# A helical minibinder on the surface of acylphosphatase

The binder covers one helix of an acylphosphatase from Alphaproteobacteria, along with the edges of a neighbouring helix and strand. This surface has a nonpolar strip of proline, alanine and leucine, bordered by glutamates and arginines.

Target sequence: MKARHLLISGRVQGVGYRDWLVRTAGAEGLAGWVRNRADGRVEALLAGPEPAVAAVLLACRRGPPAARVSNIEESFAEAPTEPGFHRLPTV

The starting binder, 63 residues with two helices facing the target: SVREELREVLAEMRRMLRIFADFARDIRRSPENRGEDREAFRRYMRSAVRYFRRRLEALRRRQ

All structures and effects on binding described here were computed, not measured.

## Around the nonpolar strip

The first candidate put tryptophan in place of the binder's Phe20 and glutamate in place of Phe23. Predicted affinity decreased. Both phenylalanines had rested on the target's Leu58, with Phe23 also reaching Arg61. The variant could not be placed reliably, and either the added bulk or the charge might have been responsible.

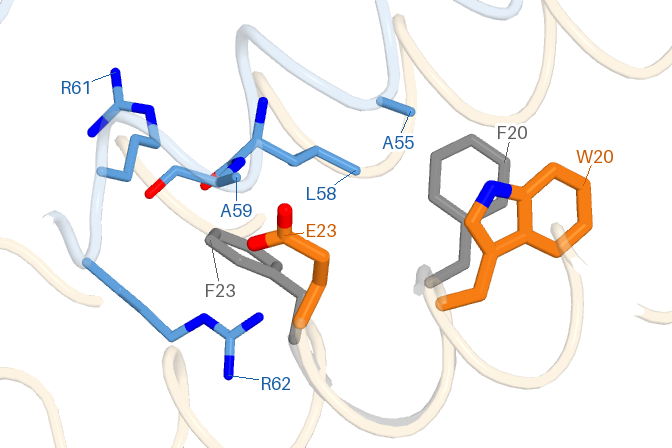
Trp20 and Glu23 laid onto the earlier pose near the target's Leu58 and Arg61, with old side chains gray, new ones orange and target residues blue. Dashes in these pictures mark polar contacts in a single prediction; the text goes by what most predictions agree on, which may be fewer bonds.

Glutamate in place of Ser47, on the binder's second helix, left predicted affinity about the same. A hydrogen bond to the target's Glu50 gave way to a salt bridge with its Arg4, apparently an even trade.

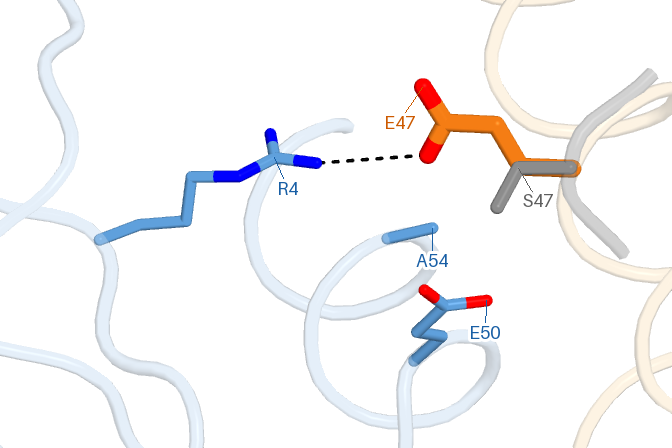
Glutamate in place of Ser47, with the target's Arg4, Glu50 and Ala54.

With isoleucine in place of the binder's Arg43, expected affinity hardly moved. The salt bridge to the target's Glu74 disappeared, while the binder's Ile19 picked up the target's Glu28. That ion pair seemed dispensable, as exposed ones often are.

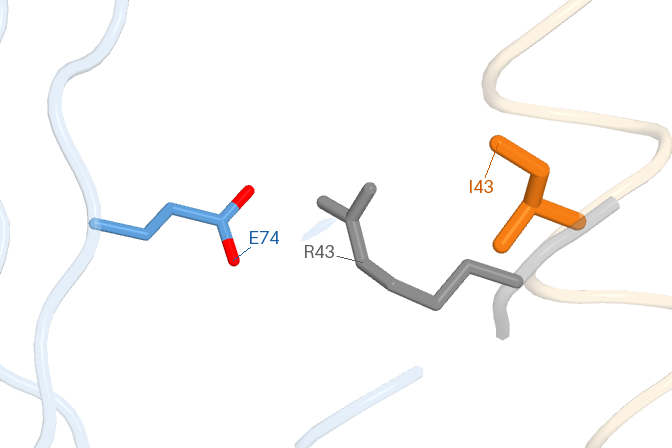
Isoleucine in place of Arg43, with the target's Glu74.

Tyrosine in place of Ile19, on the binder's first helix, also made little difference to predicted affinity. Isoleucine had lain against the target's Ala55, but the variant's pose was too uncertain to say what the ring did.

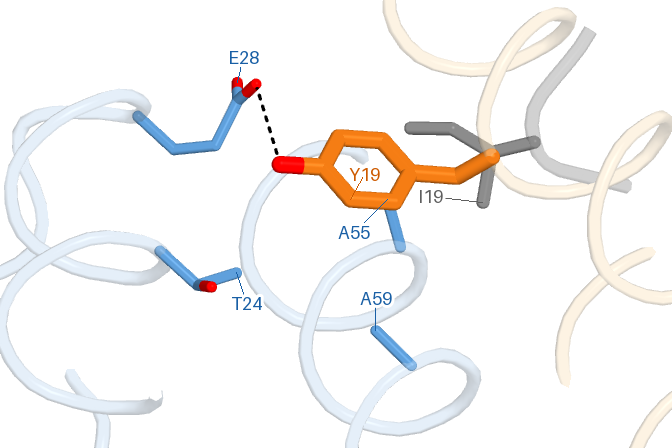
Tyrosine in place of Ile19, with the target's Thr24, Glu28, Ala55 and Ala59.

Predicted affinity held steady with tyrosine in place of the binder's Phe41. A glancing contact with the target's Leu58 became fuller, without evident benefit, and the starting design remained the current lead.

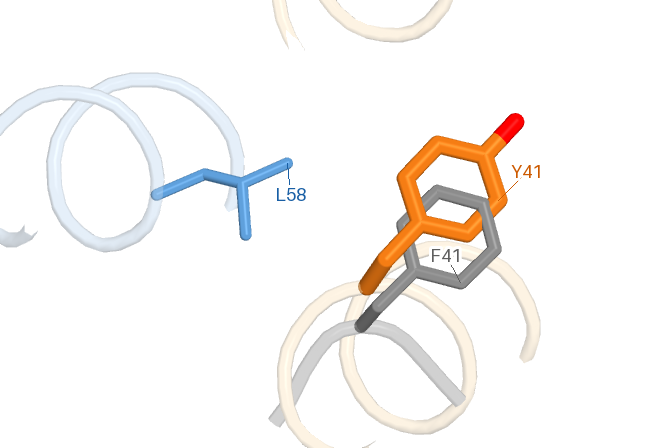
Tyrosine in place of Phe41, with the target's Leu58.

Tyrosine in place of the binder's Met16 was expected to enhance affinity greatly. Methionine had covered the target's Pro51 and Ala55. Tyrosine kept both, added Ala52 and hydrogen-bonded to Glu28. Nearby, the binder's Phe20 and Ala48 gained contacts, while Ile19 and Phe23 each lost one. A flat ring probably suits this patch of small side chains, with the hydroxyl satisfying the acid at its border. This candidate became the current lead.

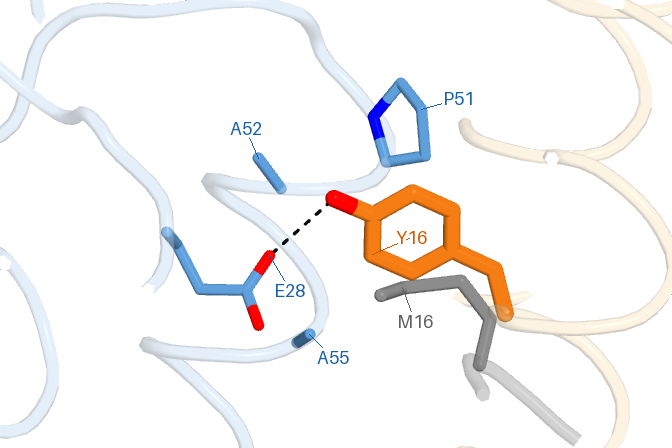
Tyrosine in place of Met16, with the target's Glu28, Pro51, Ala52 and Ala55.

## The arginine pair and the proline patch

Arginine in place of the binder's Asp37 sharply decreased predicted affinity. Aspartate had formed salt bridges with the target's Arg61 and Arg62. The new arginine lay against the former and brought positive charge near the latter, and the binder's Glu36 lost its own bridge to Arg61. Attraction had plausibly turned into repulsion.

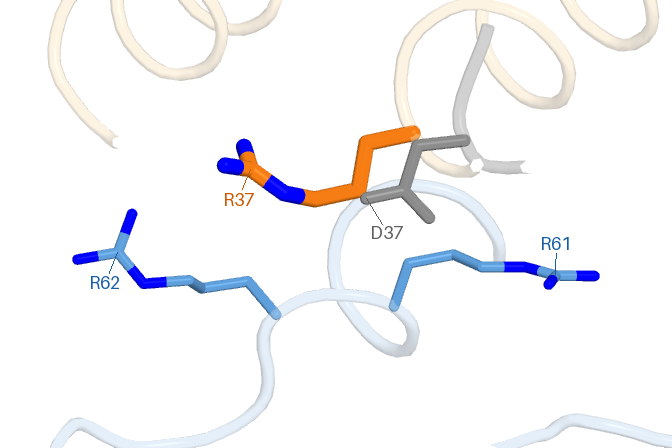
Arginine in place of Asp37, with the target's Arg61 and Arg62.

Next came valine in place of the binder's Ala48, and predicted affinity increased. Both residues touched the target's Pro51, but the larger valine may have filled the space more snugly. The binder's Phe20 also reached the target's Ala55. Val48 joined Tyr16 in the current lead.

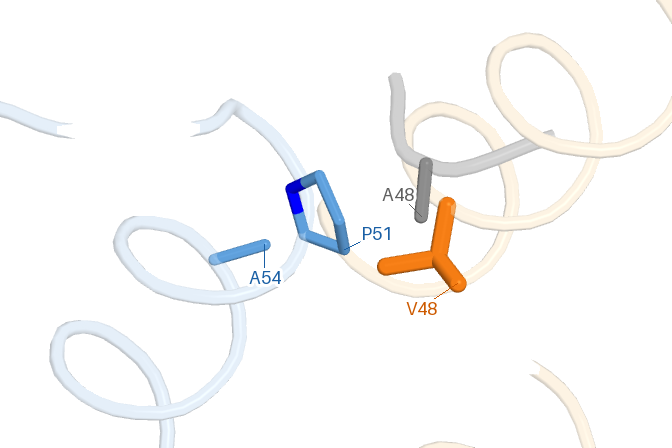
Valine in place of Ala48, with the target's Pro51 and Ala54.

Alanine in place of the binder's Glu36 had no appreciable effect on predicted affinity. A salt bridge with the target's Arg61 dwindled to a faint contact, suggesting that this acid contributed little.

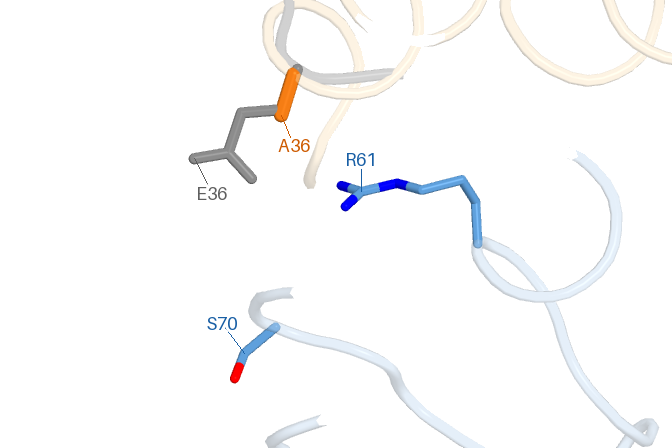
Alanine in place of Glu36, with the target's Arg61 and Ser70.

The same alanine in place of Glu36, now with glutamate in place of Asp26, again left expected affinity essentially unchanged. Where aspartate had only grazed the target's Arg62, the binder's Glu26 made a backbone hydrogen bond with it, to no clear advantage. Neither mutation was kept.

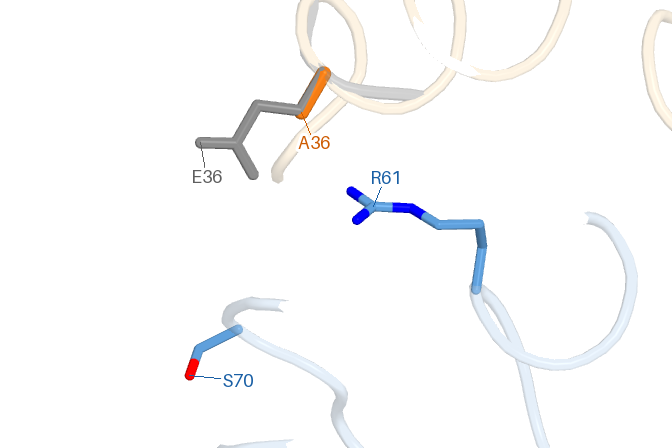
Alanine in place of Glu36 in the double mutant, with the target's Arg61 and Ser70.

## The aromatic side chains

Proline in place of the binder's Tyr51 was expected to reduce affinity severely. The tyrosine had leaned on the target's Glu50 and Pro51, and no dependable pose emerged without it. Proline removes the aromatic surface and lacks the amide hydrogen a helix needs, so both packing and fold may have suffered.

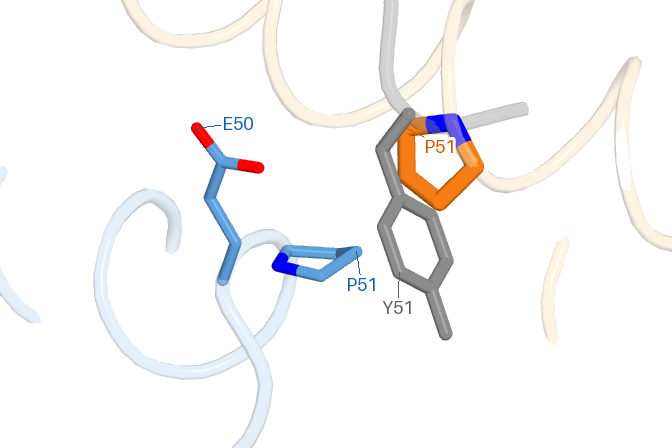
Proline in place of the binder's Tyr51, with the target's Glu50 and Pro51.

Asparagine in place of the binder's Tyr16, together with leucine in place of Phe23, brought a large decrease in predicted affinity. Gone were the ring beside the target's Glu28 and the ring spanning its Leu58, Arg61 and Arg62. The resulting pose was uncertain, and the two effects could not be separated.

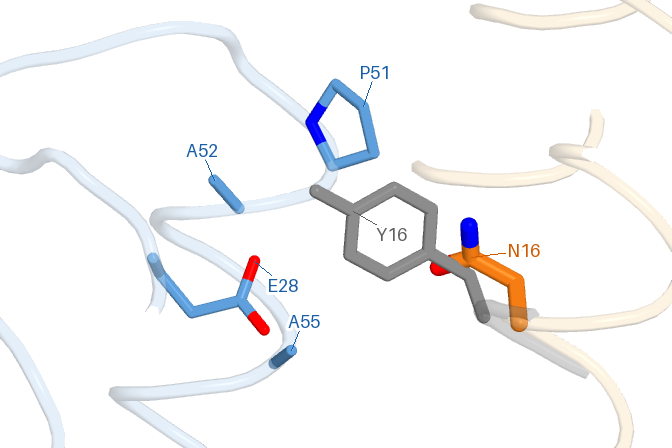
Asparagine in place of Tyr16, laid onto the earlier pose, with the target's Glu28, Pro51, Ala52 and Ala55.

Another candidate combined alanine in place of the binder's Tyr44 with tryptophan in place of Tyr51. Predicted affinity fell steeply. Tyr44 had spanned the target's Leu57, Leu58 and Glu74, hydrogen-bonding to the last, whereas alanine reached only Leu58. The binder's Phe20 and Phe52 lost contacts too. Tryptophan retained its predecessor's partners, making the truncation the likelier cause, though it was not tested alone.

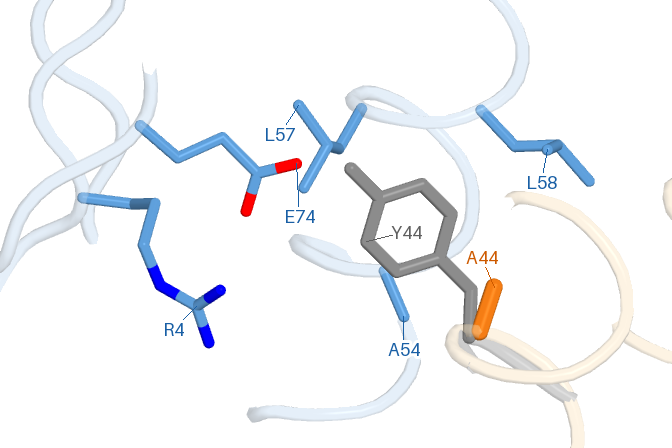
Alanine in place of Tyr44, with the target's Arg4, Ala54, Leu57, Leu58 and Glu74.

Restoring methionine in place of the binder's Tyr16 was expected to reduce affinity greatly. Methionine touched only the target's Pro51, giving up Ala52, Ala55 and the hydrogen bond to Glu28. The binder's Ile19 regained its contact with Ala55, evidently too little to compensate. This reversal showed that the tyrosine still mattered with Val48 present.

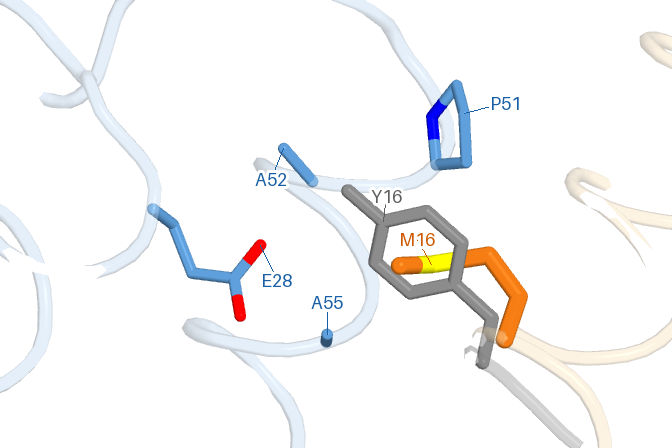
Methionine in place of Tyr16, with the target's Glu28, Pro51, Ala52 and Ala55.

## The polar rim

With glutamine in place of the binder's Glu36 and glycine in place of Ser47, predicted affinity increased. Glutamine exchanged the salt bridge to the target's Arg61 for a hydrogen bond to the backbone of its Ser70. Glycine gave up serine's hydrogen bond to the target's Glu50. The binder's Ile19 replaced Phe20 against the target's Ala55, and Phe41 left the target's Leu58. A neutral amide suits a backbone partner, but neither mutation could be credited alone. Both entered the current lead.

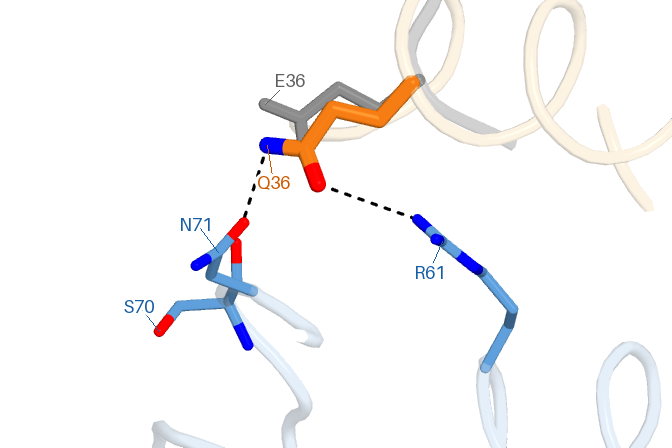
Glutamine in place of Glu36, with the target's Arg61, Ser70 and Asn71.

Proline in place of the binder's Asp26, plus asparagine in place of Asp37, decreased predicted affinity. In the current lead both aspartates formed salt bridges with the target's Arg62. Proline merely brushed it, and asparagine settled against the target's Arg61. The binder's Arg25 gained a backbone hydrogen bond with Arg62 but brought like charge close. Lost charge pairing was a likely cause, although proline could also have strained the first helix.

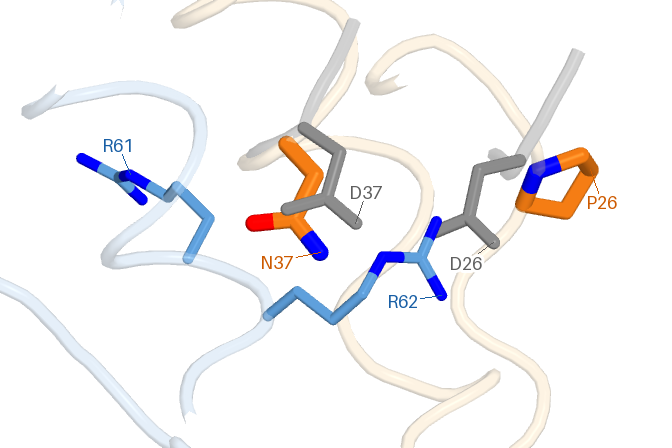
Asparagine in place of Asp37 and proline in place of Asp26, with the target's Arg61 and Arg62.

Threonine in place of the binder's Ala40 produced a large drop in predicted affinity. It pressed on the target's Arg61, which alanine had scarcely met, and the binder's Phe23 lost the target's Arg62. Crowding by the branched side chain was possible, but the contacts did not fully explain so large an effect.

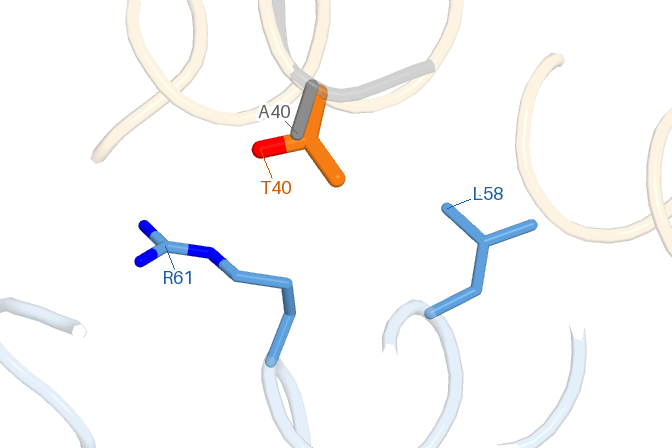
Threonine in place of Ala40, with the target's Leu58 and Arg61.

## The whole interface

The best design carried Tyr16, Gln36, Gly47 and Val48. Its interface was modelled with confidence, and its predicted affinity was far above that of the starting binder.

Final sequence: SVREELREVLAEMRRYLRIFADFARDIRRSPENRGQDREAFRRYMRGVVRYFRRRLEALRRRQ

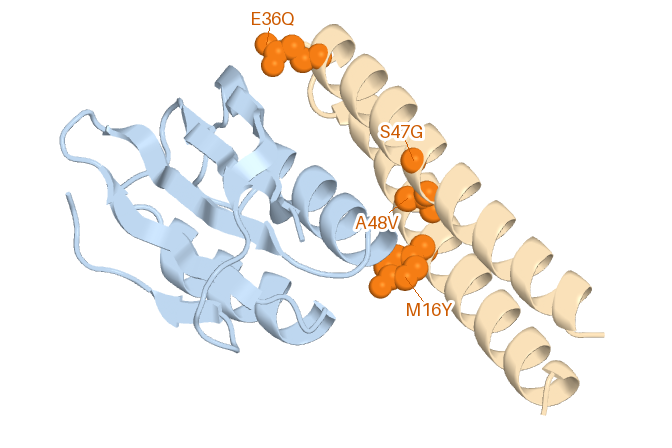
The final complex, with the target pale blue, the binder pale orange and the side chains that differ from the start as orange spheres.

The predictions favor a binder that covers the target's nonpolar strip with aromatic rings. The clearest preference is for tyrosine at binder position 16, lying over the target's Pro51, Ala52 and Ala55 and hydrogen-bonding to Glu28. Valine at binder position 48 and rings at 51 and 52 complete the cover of that proline. The binder's Phe20, Phe23 and Tyr44 surround the target's Leu58, though they were changed only in double mutants.

At the rim, the predictions favor an acid at binder position 37, and perhaps 26, facing the target's Arg62, with a small alanine at 40. Positions 36, 43 and 47 are more tolerant, with Gln36 and Gly47 favored as a pair. They argue against positive charge at 37, threonine at 40, proline in the contacting helices and shrinking the central aromatic side chains.